A proline, set beside a glutamine in a loop among charged helices, is the most distinctive residue of the surface considered here. It belongs to a Myb/SANT-like DNA-binding domain-containing protein from Pleurodeles waltl, and the sequence shown may be a single domain. The binder is a nanobody of 112 residues. All structures and outcomes are computed, and none has been confirmed by experiment.

Target sequence: MARASGERAPAFTAQELEKLVDGDLPQYTLFYGPPDQQVSAHQKKDIWRAIAKDVRTLGVHHRRSTHCRKRWEDIRRWSKKTAEAQLGMASQRGRGARRTMTPLMFRILAVAYPELDGRLRESQQT

Starting nanobody: EVQLVESGGGLVQAGGSLRLSCVASGIDISANSMAWYRQPPGNERDWVATIFKEFPVYADSVKGRFTVSRDNAKNTLYLQMNSLEPEDTATYYCWDATNNIWGQGTLVTVSS

A model of the two together, with the target as the first chain:
């Protein structure tokens, strides 16, 4: 796999990020639900391998399942933080994060953080 | 009302085959992560297989013998079970993992 030092995988494209979200969100309960509804750690790895196969159908880069999982977790955290900033829940920041929710982030919020999603939609609907 | 209804269970001899169906109503399952679980008599539910898009994932005990698939036009999930063994005897449940909805189950009995 790795060559001599120094070679890095390219950043995930928008299309690759869409496939990560498409792969994780429908399976959210298998990963993060009640213990009696989750699959085992070994089975979670198998599902992440399947998600990585789906991502690789785009032909951009040979994404490994561990990188797909890590990138997904980063996007999920970022989506939560962006939603919280827009709702003023982190009001101690001075010139604050003027972040804009993207459609992908809204999809993540709807499943992973439904209370934040509801509050954010209400604030935007007036 | 949202429902998942399994069918196709029954009595089959070891080495035989069955195809289970899970028909969804009230929701479109075409984009959902769908799974099959089974509960052997007197035991806890065990995961059997999951499918999202075109990518199935199987438990080791059924890999190579079982195939999960879906027919989006019929809003139906399938489990093709080949080379059945007595250990496959269980009530089989369809699960929409995306919405956390379970079916009622269909009994499969494999005789030796």
């Amino acid at each position: 796999m790795a060559r001599a030092s120094g070679e890095r995988a390219p950043a995930f494209t928008a299309q690759e990020l869409e496939k990560l979200v498409d792969g994780d969100l429908p399976q959210y309960t298998l990963f993060y639900g009640p213990p009696d509804q989750q699959v085992s750690a070994h089975q979670k790895k198998d599902i992440w391998r399947a998600i990585a196969k789906d991502v690789r159908t785009l032909g951009v880069h040979h994404r490994r399942s561990t990188h797909c999982r890590k990138r997904w977790e980063d996007i999920r955290r970022w989506s939560k933080k962006t939603a919280e900033a827009q709702l003023g829940m982190a009001s101690q920041r001075g010139r604050g994060a003027r972040r804009t929710m993207t459609p992908l982030m809204f999809r993540i919020l709807a499943v992973a953080y439904p209370e934040l999603d509801g509050r954010l939609r209400e604030s935007q609907q007036t | 009302e949202v429902q998942l209804v399994e069918s196709g269970g029954g009595l089959v001899q070891a080495g035989g085959s069955l195809r289970l169906s899970c028909v969804a109503s009230g929701i479109d399952i075409s984009a959902n992560s769908m799974a099959w679980y089974r509960q052997p008599p007197g035991n806890e539910r065990d995961w059997v297989a999951t499918i999202f898009k075109e990518f199935p994932v199987y438990a080791d005990s059924v890999k190579g013998r079982f195939t999960v698939s879906r027919d989006n036009a019929k809003n139906t999930l399938y489990l093709q079970m080949n080379s059945l063994e007595p250990e496959d005897t269980a009530t089989y449940y369809c699960w929409d993992a995306t919405n956390n909805i379970w079916g009622q189950g269909t009994l499969v009995t494999v005789s030796s």

Numbering is sequential along each chain and follows no antibody scheme. Each trial is compared with the parent sequence, meaning the best design up to that point. Substitutions are always in the binder, which starts without a reliable predicted placement on the target.

Trial 1 substitutes S to R at position 33, in CDR1, and T to H at position 50, in CDR2. The variant underperforms in silico. Both side chains grow, but neither design docks reliably, so no contact explains the difference.

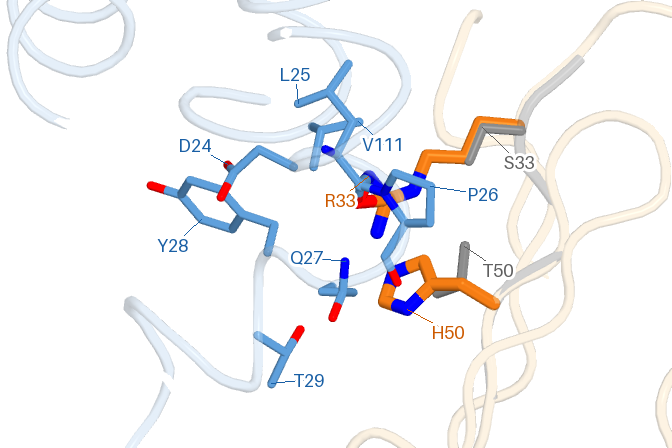
S to R at 33 and T to H at 50 near target P26 and Q27, with the old binder laid onto the new pose, old side chains gray, new ones orange and target residues blue. Here and below, any dashes link polar atoms that lie close in one sampled model; only those that persist from model to model count as bonds in the text.

Trial 2 combines F to S at position 52, in CDR2, with N to S at position 100, in CDR3, and ranks worse. An aromatic ring and an amide give way to small hydroxyl side chains, and the placement stays uncertain.

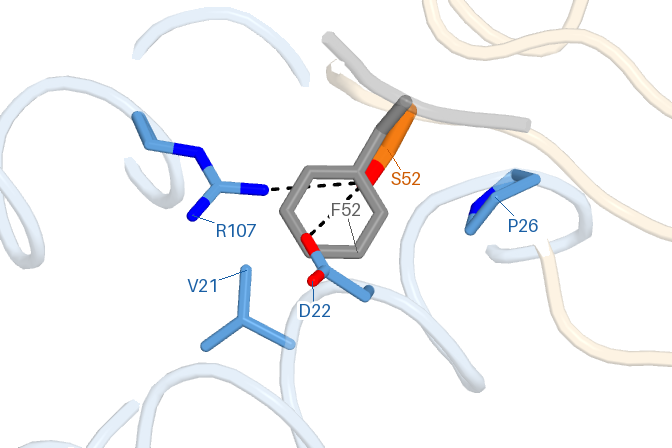
F to S at 52 near target D22 and P26, with the old binder laid onto the new pose.

Trial 3 makes T to G at position 50 and F to E at position 52, giving a poorer predicted binder. CDR2 loses nonpolar surface and gains a charge, again with no dependable interface to interpret.

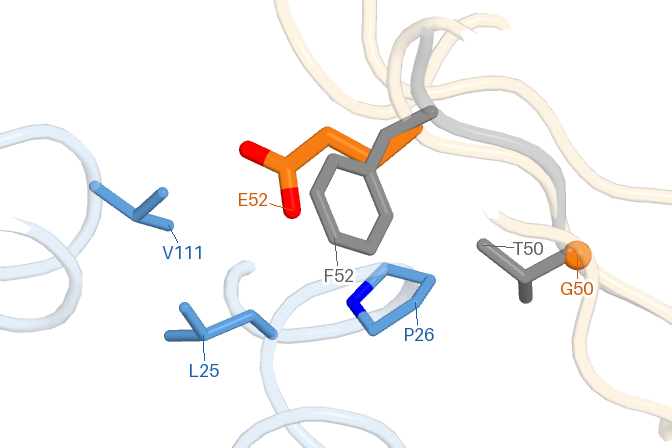
T to G at 50 and F to E at 52 near target L25 and P26, with the old binder laid onto the new pose.

In trial 4, S to N at position 33 is predicted to be deleterious. The larger amide does not settle the binder on the target, and the starting design remains the parent sequence.

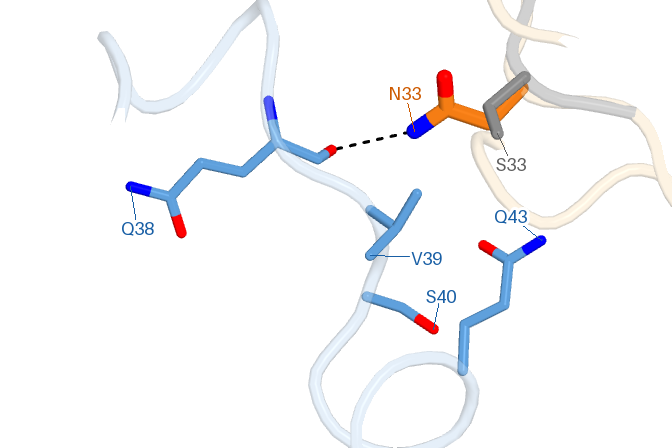
S to N at 33 near target V39 and Q43, with the old binder laid onto the new pose.

Trial 5 pairs F to W at position 52 with A to G at position 97, in CDR3. The variant outperforms in silico and becomes the parent sequence. A defined pose now appears, in which binder W52 lies against target G23, Q27, I51 and D54, while binder G97 grazes target P26. Glycine has no side chain, so target G23 plausibly leaves room for a broad indole that also covers I51. The two substitutions cannot be credited separately.

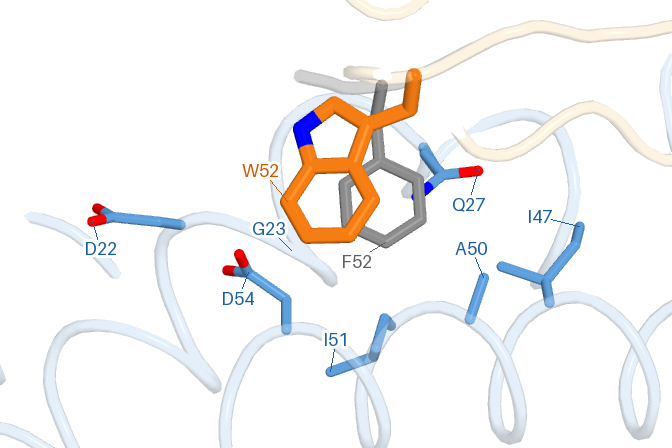
F to W at 52 with target G23, Q27, I51 and D54.

Trial 6 introduces S to A at position 33 and T to I at position 50, and ranks far worse. In the parent sequence, binder S33 rests against target P26 and Q27, and binder T50 against target L30. With both hydroxyls removed, the pose is no longer reliable. Lost polarity or crowding by isoleucine could be responsible.

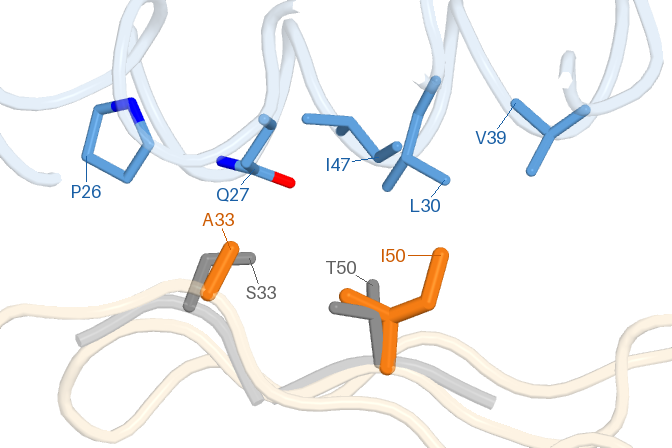
S to A at 33 and T to I at 50 with target P26, Q27 and L30.

Trial 7 substitutes F to E at position 55, in CDR2, and W to V at position 95, in CDR3. The result is expected to be a much weaker binder. Binder F55 covers target A50, K53 and D54, and binder W95 meets target T29 and L30. Without them the binder has no settled placement, perhaps because two aromatic surfaces are lost and a carboxylate is brought toward target D54.

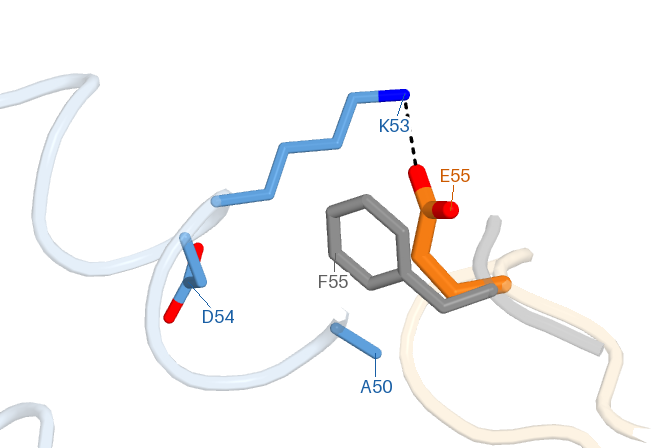
F to E at 55 with target A50, K53 and D54.

In trial 8, K to R at position 53, in CDR2, underperforms in silico. Either side chain forms a salt bridge with target D54 while sitting near the like charge of target K19. Binder F55, however, loses its contact with D54, which suggests that the bulkier guanidinium disturbs neighboring packing.

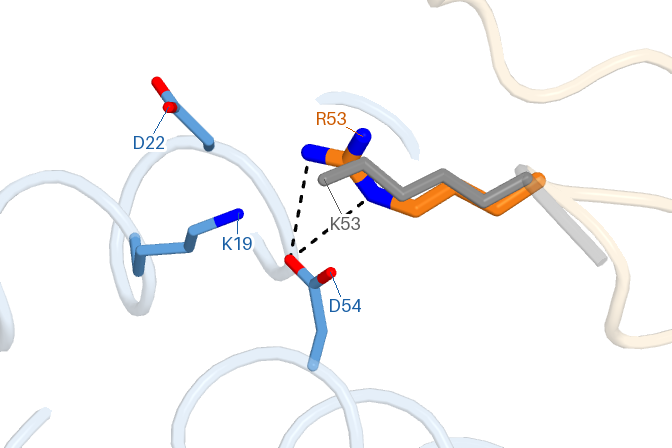
K to R at 53 with target K19 and D54.

Trial 9 makes F to L at position 55 and V to I at position 57, both in CDR2. This is a better predicted binder, and both substitutions carry forward. The pose shifts: position 55 moves from target A50, K53 and D54 to D46 and I47, and position 57 keeps I47 but leaves D46. Binder S33 trades packing on target Q27 for a hydrogen bond, binder W52 gains target A50, and framework W47 moves from target Q43 to L30. Binder Y37 loses a hydrogen bond to the backbone of target Q37. Branched aliphatic side chains may fit well around I47, although the benefit could arise anywhere in this rearrangement.

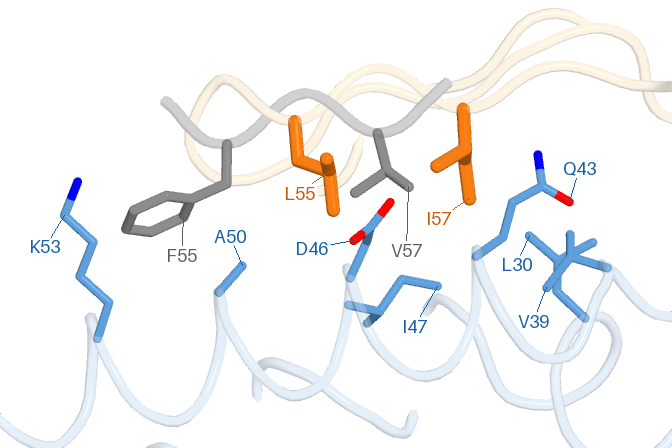
F to L at 55 and V to I at 57 with target D46, I47 and A50.

Trial 10 combines S to N at position 33 with Y to K at position 58, in CDR2, and is predicted to be strongly deleterious. Binder N33 still touches target P26 and Q27 but lacks serine's hydrogen bond to Q27. The backbone hydrogen bond from binder position 58 to target Q43 also fades to a slight contact. Either loss may contribute.

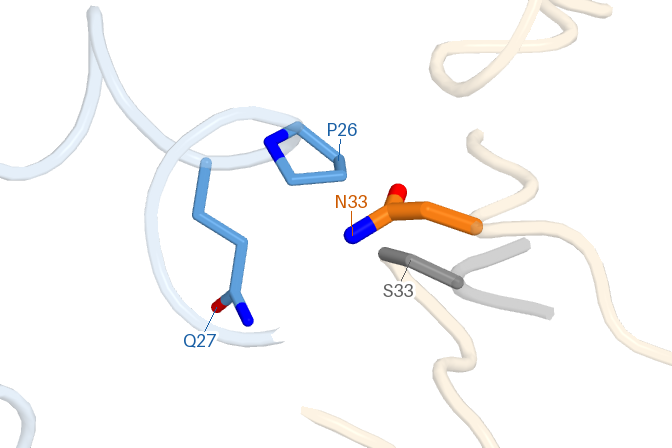
S to N at 33 with target P26 and Q27.

With Y to W at position 58 and G to R at position 97, trial 11 ranks far worse. Binder R97 presses on target P26, which glycine only brushes, and binder L55 gains target A50. The hydrogen bond to target Q43 is again lost, and the added packing does not appear to compensate.

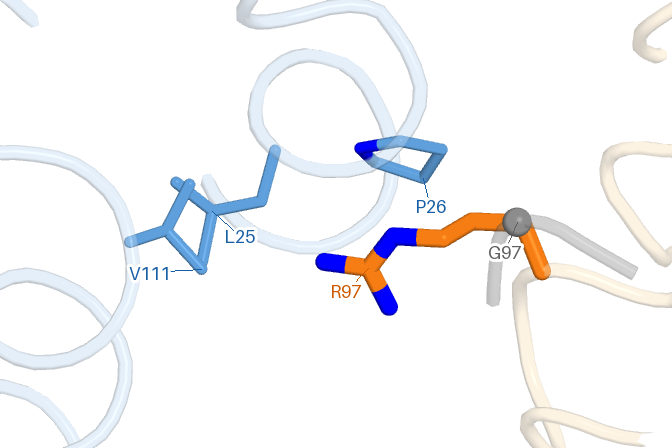
G to R at 97 with target L25, P26 and V111.

Trial 12 introduces S to W at position 33 and T to V at position 98, in CDR3, yielding a much poorer predicted binder. Binder W33 spreads over target G23, P26, Q27 and I47 and hydrogen bonds to the backbone of D22 and G23. The hydrogen bond to Q27 disappears, as does the faint contact of position 98 with P26. The indole may crowd space near G23 that binder W52 already uses.

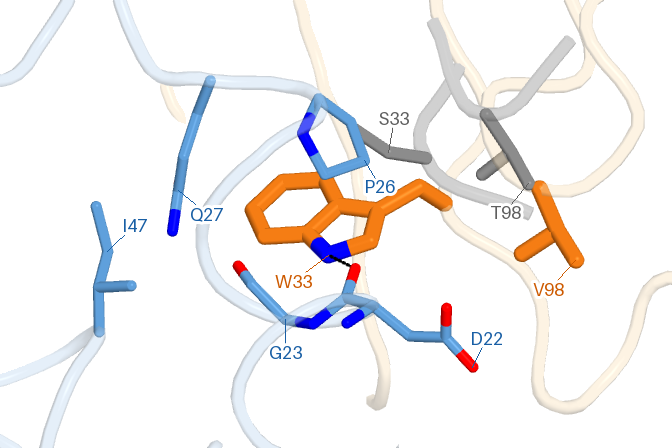
S to W at 33 and T to V at 98 with target D22, G23, P26 and Q27.

Trial 13 substitutes L to M at position 55 and W to M at position 95, and underperforms in silico. Binder M55 keeps target D46 and I47 and adds A50, whereas M95 loses tryptophan's light touch on target P26. Two flexible methionines may hold the interface less firmly, but the contacts give little explanation.

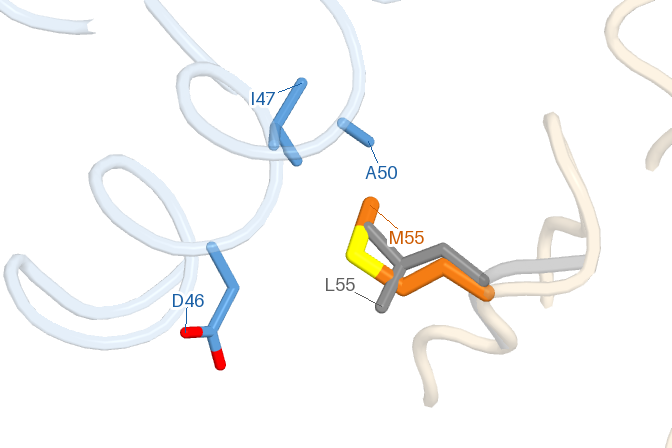
L to M at 55 with target D46, I47 and A50.

In trial 14, P to T at position 56, in CDR2, is predicted to be beneficial and enters the parent sequence. Neither residue makes a steady contact with the target. Elsewhere, binder W52 packs against target D54, binder L55 against A50 and binder W95 against P26. Removing proline's backbone constraint probably lets the loop, and the binder with it, seat more closely.

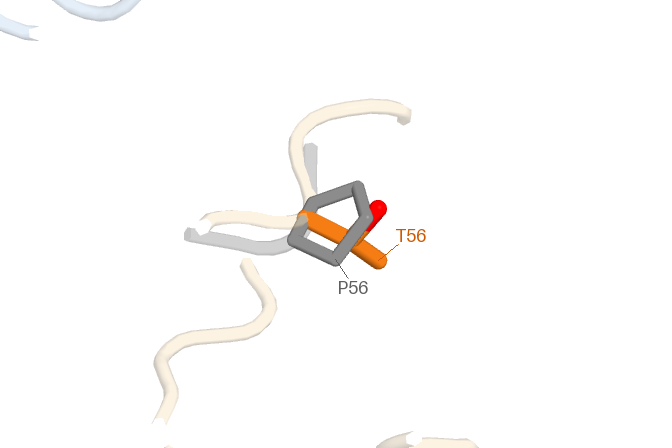
P to T at 56, with no target residue close enough to be drawn.

Trial 15 pairs Y to K at position 58 with G to L at position 97 and is expected to be a much weaker binder. This time the backbone hydrogen bond to target Q43 survives. Binder L97 lies against target P26 while binder W95 loses that contact. As with arginine, a large side chain at 97 may intrude here, but both trials also replace Y58, so the cause is unresolved.

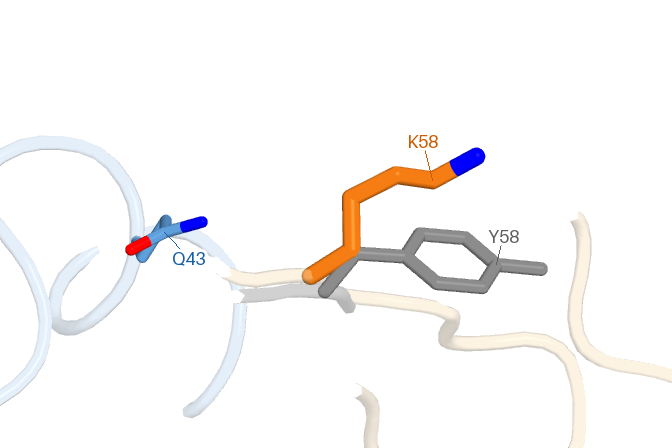
Y to K at 58 with target Q43.

In trial 16, S to D at position 33 ranks far worse. Aspartate keeps both the packing on target P26 and the hydrogen bond to Q27, so the contacts do not account for the drop. The spot may suit only a small, neutral hydroxyl, with a carboxylate costly to shield from water.

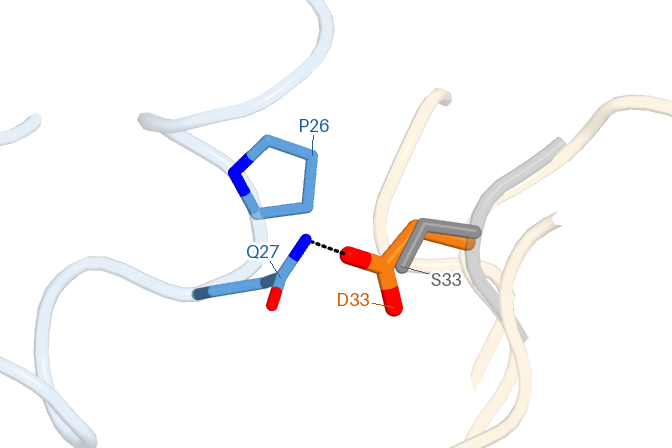
S to D at 33 with target P26 and Q27.

In trial 17, E to A at position 54, in CDR2, is predicted to be roughly neutral and is not retained. Glutamate only skims target K53 and alanine makes no steady contact, so this possible charge pairing seems to contribute little.

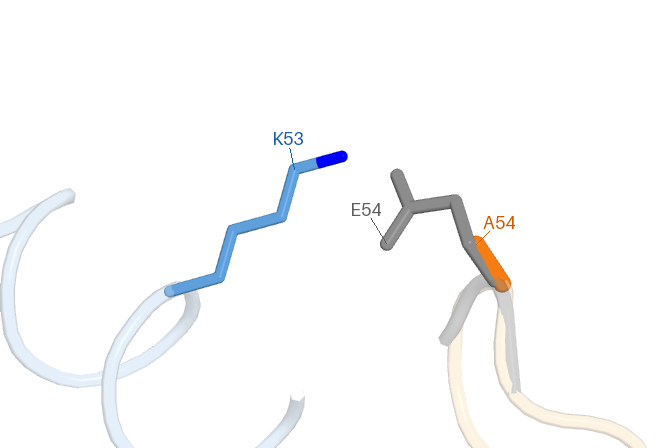
E to A at 54 with target K53.

The best design is that of trial 14, which carries F to W at 52, F to L at 55, P to T at 56, V to I at 57 and A to G at 97. It ranks far better than the start and has a confidently predicted interface.

Final nanobody: EVQLVESGGGLVQAGGSLRLSCVASGIDISANSMAWYRQPPGNERDWVATIWKELTIYADSVKGRFTVSRDNAKNTLYLQMNSLEPEDTATYYCWDGTNNIWGQGTLVTVSS

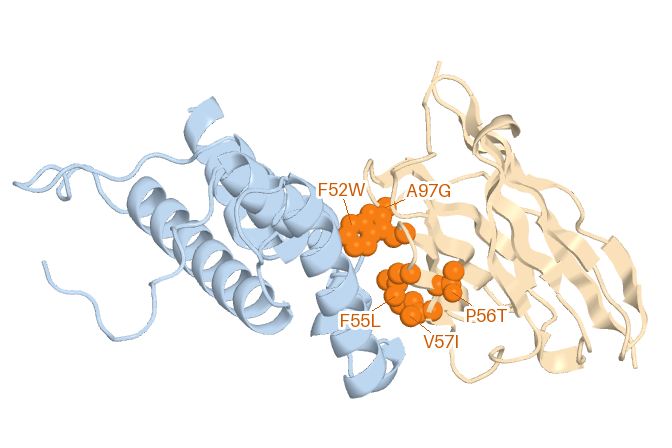
The final complex, with the target pale blue, the binder pale orange and side chains that differ from the start as orange spheres.

Against this target, the predictions favor an interface carried largely by CDR2. Binder W52 supplies a broad aromatic face over target G23, A50, I51 and D54, while aliphatic L55 and I57 flank target I47. Lysine is preferred to arginine at binder position 53 for the salt bridge to target D54, and threonine to proline at 56. The backbone of binder Y58 hydrogen bonds to target Q43, and framework W47 covers target L30 and V39. The target's proline loop is met by binder W95 and by the small, neutral S33, which hydrogen bonds to Q27.

The predictions disfavor charge or bulk at binder position 33. Less certainly, because these substitutions come only in pairs, they disfavor large side chains at 97 and replacement of T50, Y58 or W95. Extra contacts alone do not make a better predicted binder, particularly around target P26.